# Antibody Fv variants against Akkermansia UPF0102 protein AMLFYP55_00337

Target sequence: MYGELAAASFLRGEGFSVLRRNWRPVRGGELDLVCRDGNCLVFVEVKTRTGNSYGGARRAVDARKRALIRRGAAEWLRQLPEPVPSRYDIVEVLYREGKPPEFRHIRGAFREKDLPAS

Starting Fv: VH: QVQLQQSGPRLVRPSQTLSLTCAISGDSVSRKLVYWSWIRQSPSRGLEWLGRTWNLEGSTDDYAVSVKSRITVNPDTSRNQFTLQLNSVTPEDTALYYCAREGRIKLLGLFPMDYWGQGTLVTVSS VL: QSALTQPASVSGSPGQSITISCTGTSSDVRNLNYVSWYQQHPDKAPKVLLYEVSNRPSGVSSRFSGSKSGNTASLTISGLQAEDQADYHCSSITIGFEEVFGGGTKLTVL

Backbone model:
Amino acid sequence: MYGELAAASFLRGEGFSVLRRNWRPVRGGELDLVCRDGNCLVFVEVKTRTGNSYGGARRAVDARKRALIRRGAAEWLRQLPEPVPSRYDIVEVLYREGKPPEFRHIRGAFREKDLPAS
Amino acid sequence: QVQLQQSGPRLVRPSQTLSLTCAISGDSVSRKLVYWSWIRQSPSRGLEWLGRTWNLEGSTDDYAVSVKSRITVNPDTSRNQFTLQLNSVTPEDTALYYCAREGRIKLLGLFPMDYWGQGTLVTVSS
Amino acid sequence: QSALTQPASVSGSPGQSITISCTGTSSDVRNLNYVSWYQQHPDKAPKVLLYEVSNRPSGVSSRFSGSKSGNTASLTISGLQAEDQADYHCSSITIGFEEVFGGGTKLTVL
């Protein structure tokens, strides 16, 4: 949760509008952040790390998480009155003791075709 | 053409529940991507946003931290209105209460409170 | 203390321009991309003048304009008129989606 707040604050500083956090529609899916960048709807996945984070089993969790992201994004888009451009970004938040968090924003980190089918 | 008409009691005793109603004309409480909000105003605290409800499947209502344990905002689709319930009131809840529409069906932005009710002065006293 | 700070009062003469400031005092509201401005006459509900810093809704006079620099948003009223005498409130949305209001500024037209 703290990483998502930090990412939201960072993105607002970058000129994004943060429209929602932690959105979990009844029909399934979940979105960490839903944002607007100009005329584009941006679904942002937040990844939090400490200075010694490791990958490993994260690929399997990432695949399950990506399916949730695809499903959540589809549900948000379905409810809009008209189609809009959208994309998927990642914000990585690195915490190190005694230092402010660092951010890495990966625009267009993955495309819909790269997400597991639901 | 959107109008918000408030109703409810003007005097509430301490420890009771304050209930106010906001009737909507020219719009629908069930319209997607629109928030329906309550705000209050007092000389000591100025304008104070209390909470909102909105109609997007999968979303939850938002409440100000200061009242989160005592407040509920409920839509009523059949009557095209929404209500405020504030439990366990004290004299510090004495204020002028407003309902308002917040946000619109538009991807491009978060919109302000663009339509307000007329206000209801509520006194909490013995 | 409010997360948004406004002067308690400002004054101006008809025809002049005046500016009312709104300063974010916490990291939660310091980035003022969401600032809105409301005008409130006595015994009336607030009326929105500006949103997202500088956007003016339909029906609001072009005499009202907005800007921001650093942690401070500004409302400017040009060509001051007697009917501009009112309270003016700024607001912003926190990252927790709470609305917060400034303390308000009483504008007196001399």
């Amino acid at each position: 949760m703290y990483g998502e707040l930090a990412a939201a604050s960072f993105l607002r500083g970058e000129g994004f509008s943060v429209l929602r956090r932690n959105w979990r529609p009844v029909r399934g899916g979940e979105l960490d952040l839903v944002c607007r960048d100009g005329n584009c709807l941006v679904f942002v996945e937040v990844k939090t790390r400490t200075g010694n984070s490791y990958g490993g089993a994260r690929r399997a969790v990432d695949a399950r998480k990506r399916a949730l992201i695809r499903r959540g994004a589809a549900e948000w888009l379905r409810q809009l009155p008209e189609p809009v451009p959208s994309r998927y970004d990642i914000v990585e938040v690195l915490y190190r003791e005694g230092k402010p968090p660092e951010f890495r924003h990966i625009r267009g980190a993955f495309r819909e075709k790269d997400l597991p089918a639901s | 053409q959107v109008q918000l008409q408030q109703s409810g009691p003007r005097l509430v005793r301490p420890s009771q529940t304050l209930s106010l109603t906001c009737a909507i004309s020219g719009d629908s409480v069930s319209r997607k991507l629109v928030y329906w909000s309550w705000i209050r105003q007092s000389p000591s605290r100025g304008l104070e946003w209390l909470g909102r409800t909105w109609n997007l499947e999968g979303s939850t209502d938002d409440y100000a931290v200061s009242v989160k344990s005592r407040i509920t905002v409920n839509p009523d689709t059949s009557r095209n209105q929404f209500t405020l319930q504030l439990n366990s009131v004290t004299p510090e809840d004495t204020a002028l209460y407003y309902c308002a529409r917040e946000g619109r069906i538009k991807l491009l932005g978060l919109f302000p409170m663009d339509y307000w009710g007329q206000g209801t002065l509520v006194t909490v006293s013995s | 203390q409010s997360a948004l700070t406004q002067p308690a009062s400002v004054s101006g003469s008809p025809g002049q321009s005046i500016t009312i400031s709104c300063t974010g005092t916490s990291s939660d509201v310091r980035n003022l991309n969401y600032v809105s401005w409301y005008q409130q006459h006595p015994d009336k509900a607030p009326k929105v003048l500006l949103y997202e810093v500088s956007n003016r809704p339909s029906g609001v006079s072009s005499r009202f304009s907005g800007s921001k620099s650093g942690n401070t948003a500004s409302l400017t009223i040009s060509g001051l008129q007697a009917e501009d005498q009112a309270d003016y409130h700024c607001s912003s949305i926190t990252i927790g989606f709470e609305e917060v209001f400034g303390g308000g500024t009483k504008l007196t037209v001399l």

The site on AMLFYP55_00337 was rich in arginine, with target Arg12, Arg20, Arg21 and Arg36 alongside hydrophobic residues such as Leu5, Leu19, Trp23, Trp76 and Leu80. Residues were numbered sequentially along each chain, without an antibody numbering scheme. All structures and binding outcomes were computed rather than measured.

## Light-chain p.Phe97Leu

With p.Phe97Leu in place, predicted binding was about the same as for the starting design. In CDR-L3, phenylalanine had rested against target Val18, Leu19, Arg20 and Arg21, whereas the smaller leucine kept only Arg20. The ring's wider coverage therefore seemed dispensable. The edit was not carried forward.

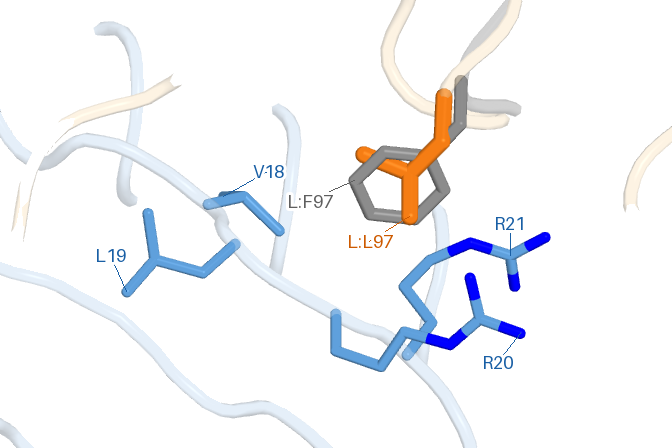
Light-chain p.Phe97Leu, with the old side chain in gray, the new one in orange and target Val18 to Arg21 in blue. The close-ups each come from a single predicted structure, whose polar contacts are dashed; some don't hold up in repeat predictions, and the text doesn't count them.

## Heavy-chain p.Leu110Ile

The p.Leu110Ile variant was predicted to bind much as the best design so far did. This CDR-H3 leucine had only grazed target Leu19. Isoleucine, which branches nearer the backbone, settled against it, but the added contact apparently counted for little. Leucine stayed.

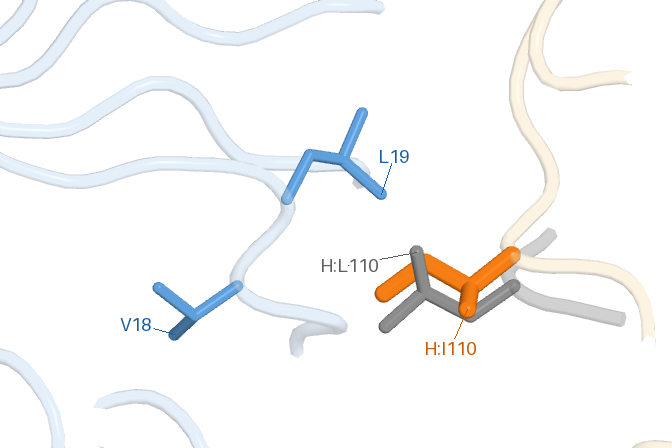
Heavy-chain p.Leu110Ile beside target Val18 and Leu19.

## Heavy-chain p.Thr60Gln and light-chain p.Ile93Leu

Together, these edits left modelled binding about as strong as in the best design so far. Heavy-chain residue 60, in CDR-H2, kept its backbone hydrogen bond to target Arg20, but light-chain residue 93, in CDR-L3, lost its own to target Arg12. Packing also lapsed between heavy-chain Leu108 and target Asn39, and between light-chain Phe97 and target Arg21. The contacts did not explain why these losses cost so little. Neither edit was kept.

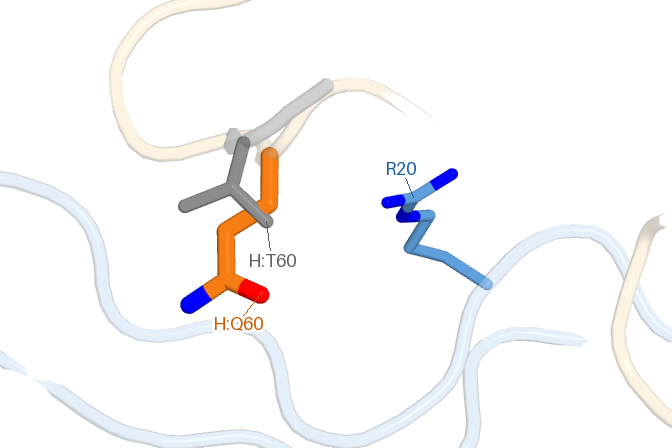
Heavy-chain p.Thr60Gln beside target Arg20.

## Heavy-chain p.Gly58Ala and light-chain p.Ile95Asn

This pair was computed to be detrimental to binding, relative to the best design so far. Heavy-chain Gly58, in CDR-H2, had skimmed target Trp23 to Val26, while light-chain Ile95, in CDR-L3, had leaned on target Leu5 and Arg12. The variant could not be placed reliably on the target. An added methyl group may have disturbed CDR-H2, or polar asparagine may have spoiled a hydrophobic contact, but the effects could not be separated. Both edits were dropped.

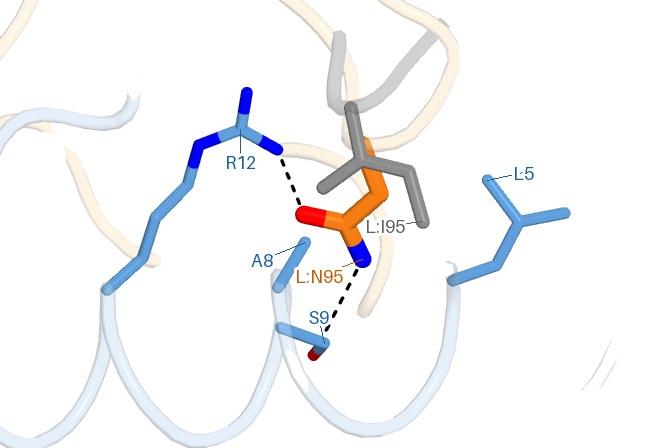
Light-chain p.Ile95Asn with target Leu5, Ala8, Ser9 and Arg12.

## Heavy-chain p.Lys32Gln

The p.Lys32Gln edit was expected to leave binding level with the best design so far. The CDR-H1 lysine had hydrogen-bonded to target Gln79, which the shorter, neutral glutamine scarcely reached. Neither the bond nor the charge appeared essential. Lysine was retained.

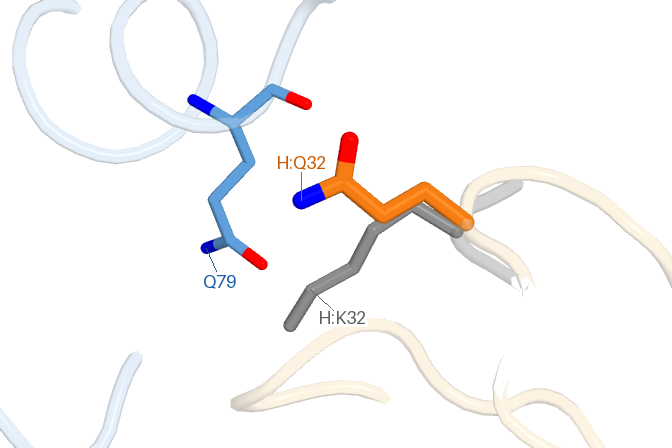
Heavy-chain p.Lys32Gln near target Gln79.

## Heavy-chain p.Gly58Phe

With p.Gly58Phe in place, predicted binding fell below that of the best design so far. Glycine had lain lightly along target Trp23 to Val26, and phenylalanine gave no dependable model of the complex. The ring may have lacked room, or the loop may have needed backbone angles that glycine adopts most easily. The edit was set aside.

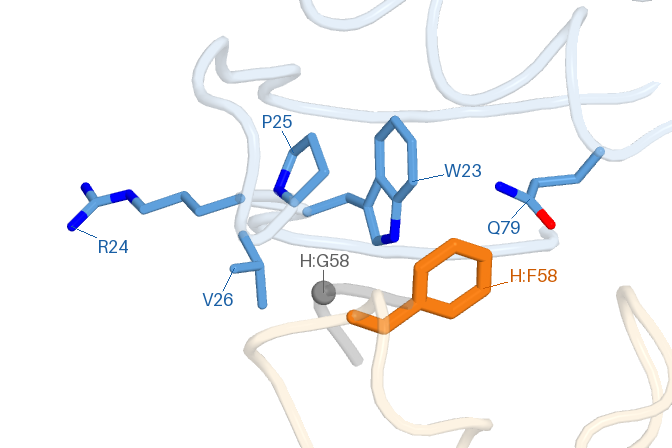
Heavy-chain p.Gly58Phe with target Trp23 to Val26 and Gln79.

## Heavy-chain p.Gly58Gln

The p.Gly58Gln variant was predicted to bind less tightly than the best design so far. Its placement was again uncertain, so whatever replaced glycine's slight contacts remained unknown. A flexible polar side chain had now fared poorly as well as an aromatic one, suggesting a constraint of space or backbone shape. Glycine stayed.

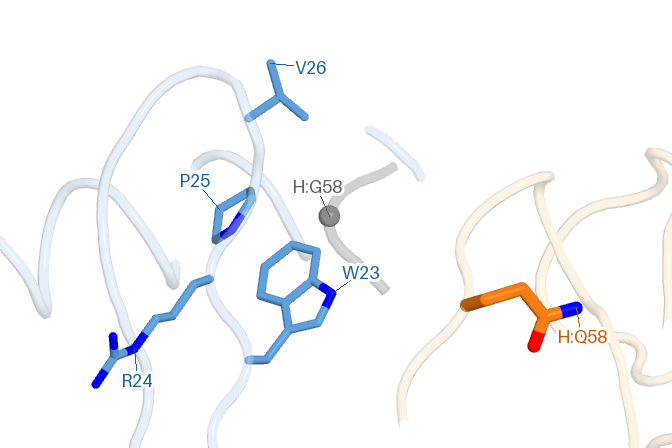
Heavy-chain p.Gly58Gln, laid onto the earlier design's pose, with target Trp23 to Val26.

## Light-chain p.Ile93Thr

The p.Ile93Thr edit left modelled affinity close to that of the best design so far. Threonine, branched like isoleucine but smaller and polar, preserved the hydrogen bond to target Arg12. That bond ran through the backbone, which plausibly explained the tolerance. The edit was not kept.

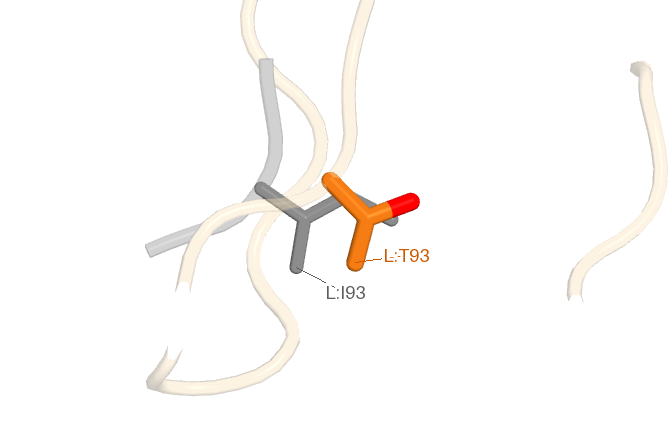
Light-chain p.Ile93Thr, with no target residue near enough to be drawn.

## Light-chain p.Gly96Glu

The p.Gly96Glu edit was computed to benefit binding, relative to the best design so far. This CDR-L3 glycine had made no lasting target contact, whereas glutamate formed a salt bridge with target Arg21. Neighbouring light-chain Phe97 lost its packing against that arginine, but the new charge pair seemed to outweigh the loss. The edit was carried forward.

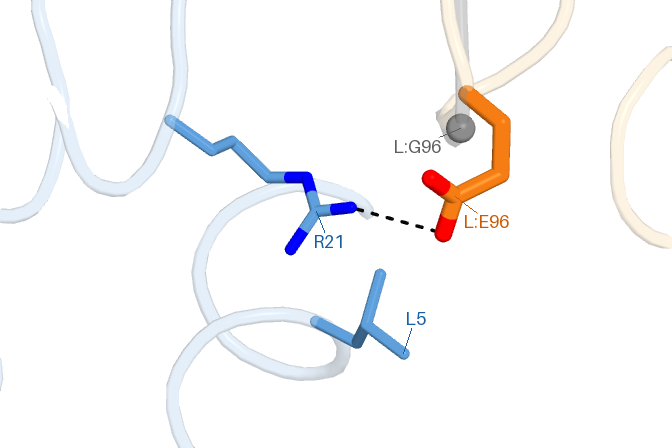
Light-chain p.Gly96Glu with target Leu5 and Arg21.

## Light-chain p.Tyr34Glu

The p.Tyr34Glu edit was expected to improve binding over the best design so far. The CDR-L1 tyrosine had lain against target Arg12 and Ser17 and hydrogen-bonded to the backbone of target Phe16. Glutamate instead made a salt bridge with Arg12 and a hydrogen bond to Ser17, while light-chain Phe97 regained contact with target Arg21. A carboxylate apparently suited this basic, polar patch better than a ring did. The edit was kept.

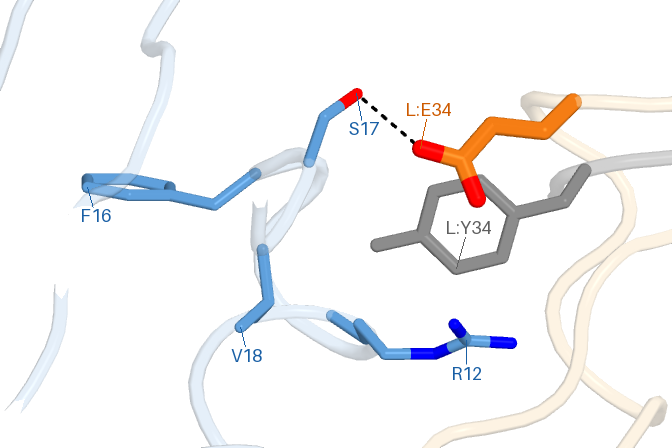
Light-chain p.Tyr34Glu with target Arg12, Phe16, Ser17 and Val18.

## Heavy-chain p.Arg104Tyr

With p.Arg104Tyr in place, predicted binding roughly matched the best design so far. The CDR-H3 arginine had merely brushed target Pro81, and tyrosine found no steady partner. Elsewhere, light-chain Glu34 gained packing against target Ser17. Removing a peripheral positive charge seemed to offer little, even at this basic site, and arginine stayed.

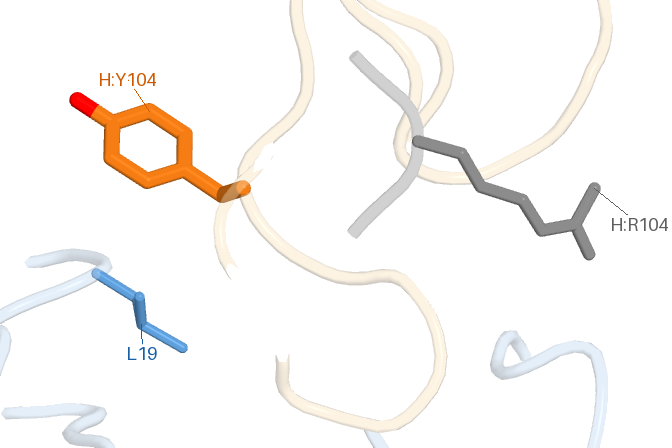
Heavy-chain p.Arg104Tyr near target Leu19, with the old binder laid onto the new pose.

## Heavy-chain p.Leu110Pro and light-chain p.Asn31Asp

These edits rendered modelled binding stronger than in the best design so far. Heavy-chain residue 110 traded a faint contact with target Leu19 for one with Arg36. In CDR-L1, light-chain residue 31 still rested against target Arg12 but lost its hydrogen bond to that residue's backbone. Light-chain Glu34 gained packing against target Ser17, and light-chain Thr94 a backbone hydrogen bond to target Arg12.

Proline may have stiffened CDR-H3, and aspartate may have added attraction to the arginine, but neither edit was tested alone. Both were carried forward.

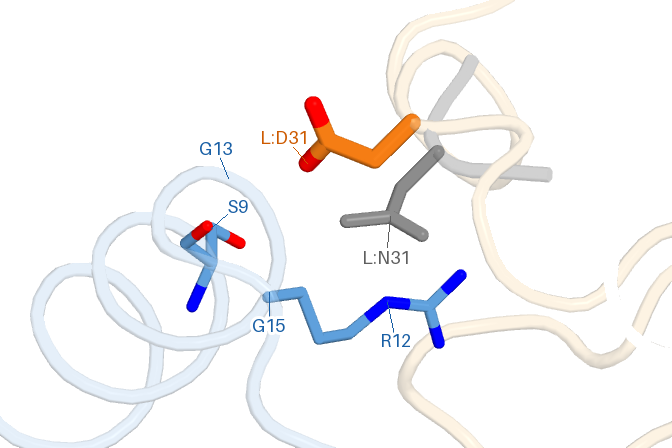
Light-chain p.Asn31Asp with target Ser9, Arg12, Gly13 and Gly15.

## Heavy-chain p.Arg31Ser and light-chain p.Glu34Tyr

This pair was predicted to be strongly detrimental to binding, relative to the best design so far. Heavy-chain residue 31, in CDR-H1, had no stable target contact before or after. Light-chain Tyr34 gave up glutamate's hydrogen bond to target Ser17, lay against target Arg12 and Ser17, and bonded to the backbone of target Val18. Heavy-chain Leu108 lost its backbone hydrogen bond to target Arg36 and its packing against Leu41, although heavy-chain Trp54 gained contact with target Trp76.

The earlier single edit at light-chain position 34 suggested that losing glutamate contributed, though the serine could have added to the drop. Neither edit was kept.

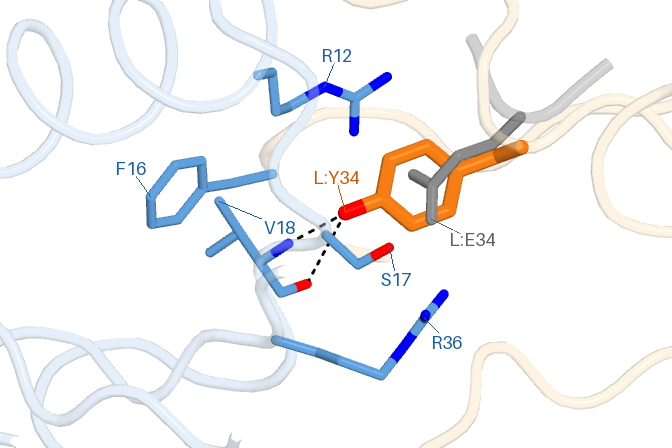
Light-chain p.Glu34Tyr with target Arg12, Phe16, Ser17, Val18 and Arg36.

## Heavy-chain p.Lys106His

The p.Lys106His edit was expected to leave binding much as in the best design so far. This CDR-H3 lysine had just reached target Asn39, and histidine made no persistent contact, so there was probably little to lose. Lysine was retained.

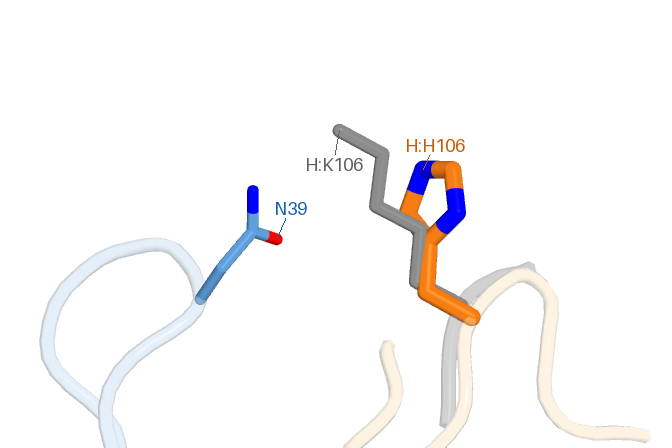
Heavy-chain p.Lys106His near target Asn39.

## Heavy-chain p.Tyr35Phe and light-chain p.Ile93Val

With both edits in place, predicted binding was about equal to that of the best design so far. Heavy-chain residue 35, in CDR-H1, grazed target Arg20 with or without its hydroxyl. Light-chain Val93, one carbon smaller than isoleucine, kept the backbone hydrogen bond to target Arg12. Neither edit was carried forward.

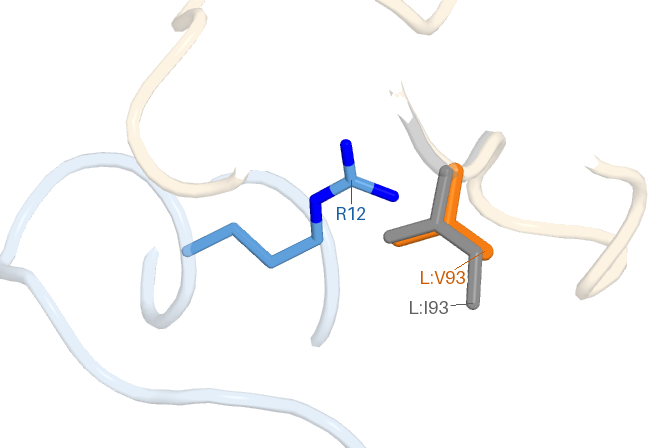
Light-chain p.Ile93Val near target Arg12.

## The resulting design

The best design overall carried heavy-chain p.Leu110Pro and light-chain p.Asn31Asp, p.Tyr34Glu and p.Gly96Glu. It was predicted to bind far better than the start, and its interface was modelled with confidence.

Final Fv: VH: QVQLQQSGPRLVRPSQTLSLTCAISGDSVSRKLVYWSWIRQSPSRGLEWLGRTWNLEGSTDDYAVSVKSRITVNPDTSRNQFTLQLNSVTPEDTALYYCAREGRIKLLGPFPMDYWGQGTLVTVSS VL: QSALTQPASVSGSPGQSITISCTGTSSDVRDLNEVSWYQQHPDKAPKVLLYEVSNRPSGVSSRFSGSKSGNTASLTISGLQAEDQADYHCSSITIEFEEVFGGGTKLTVL

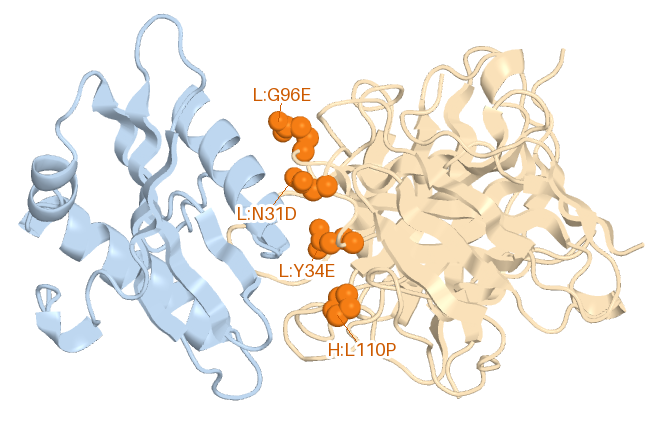
The whole final complex, with the target in pale blue, the binder in pale orange and side chains differing from the start as orange spheres.

## What the predictions favored

The predictions favored acidic side chains facing the target's basic and polar groups. The clearest cases were light-chain Glu96, paired with target Arg21, and light-chain Glu34, which kept its hydrogen bond to target Ser17 although its salt bridge to Arg12 did not persist. Light-chain Asp31 was supported only jointly with heavy-chain Pro110. Heavy-chain Glu57 and Asp62 and light-chain Glu52, all unedited, formed salt bridges with target Arg78, Arg20 and Arg36, respectively.

Hydrophobic side chains carried much of the remaining interface. Heavy-chain Leu56 met target Trp23 and Trp76, heavy-chain Leu107 met target Leu80 and Val84, and heavy-chain Leu108 met target Arg36 and Leu41. Light-chain Ile95 covered target Leu5, Ala8 and Arg12. None of these was tested alone. Light-chain Phe97 tolerated leucine, and light-chain position 93 accepted several side chains.

The predictions argued against replacing heavy-chain Gly58 or returning light-chain position 34 to tyrosine, and left asparagine at light-chain position 95 suspect. Single edits at the fringe of the interface made little predicted difference.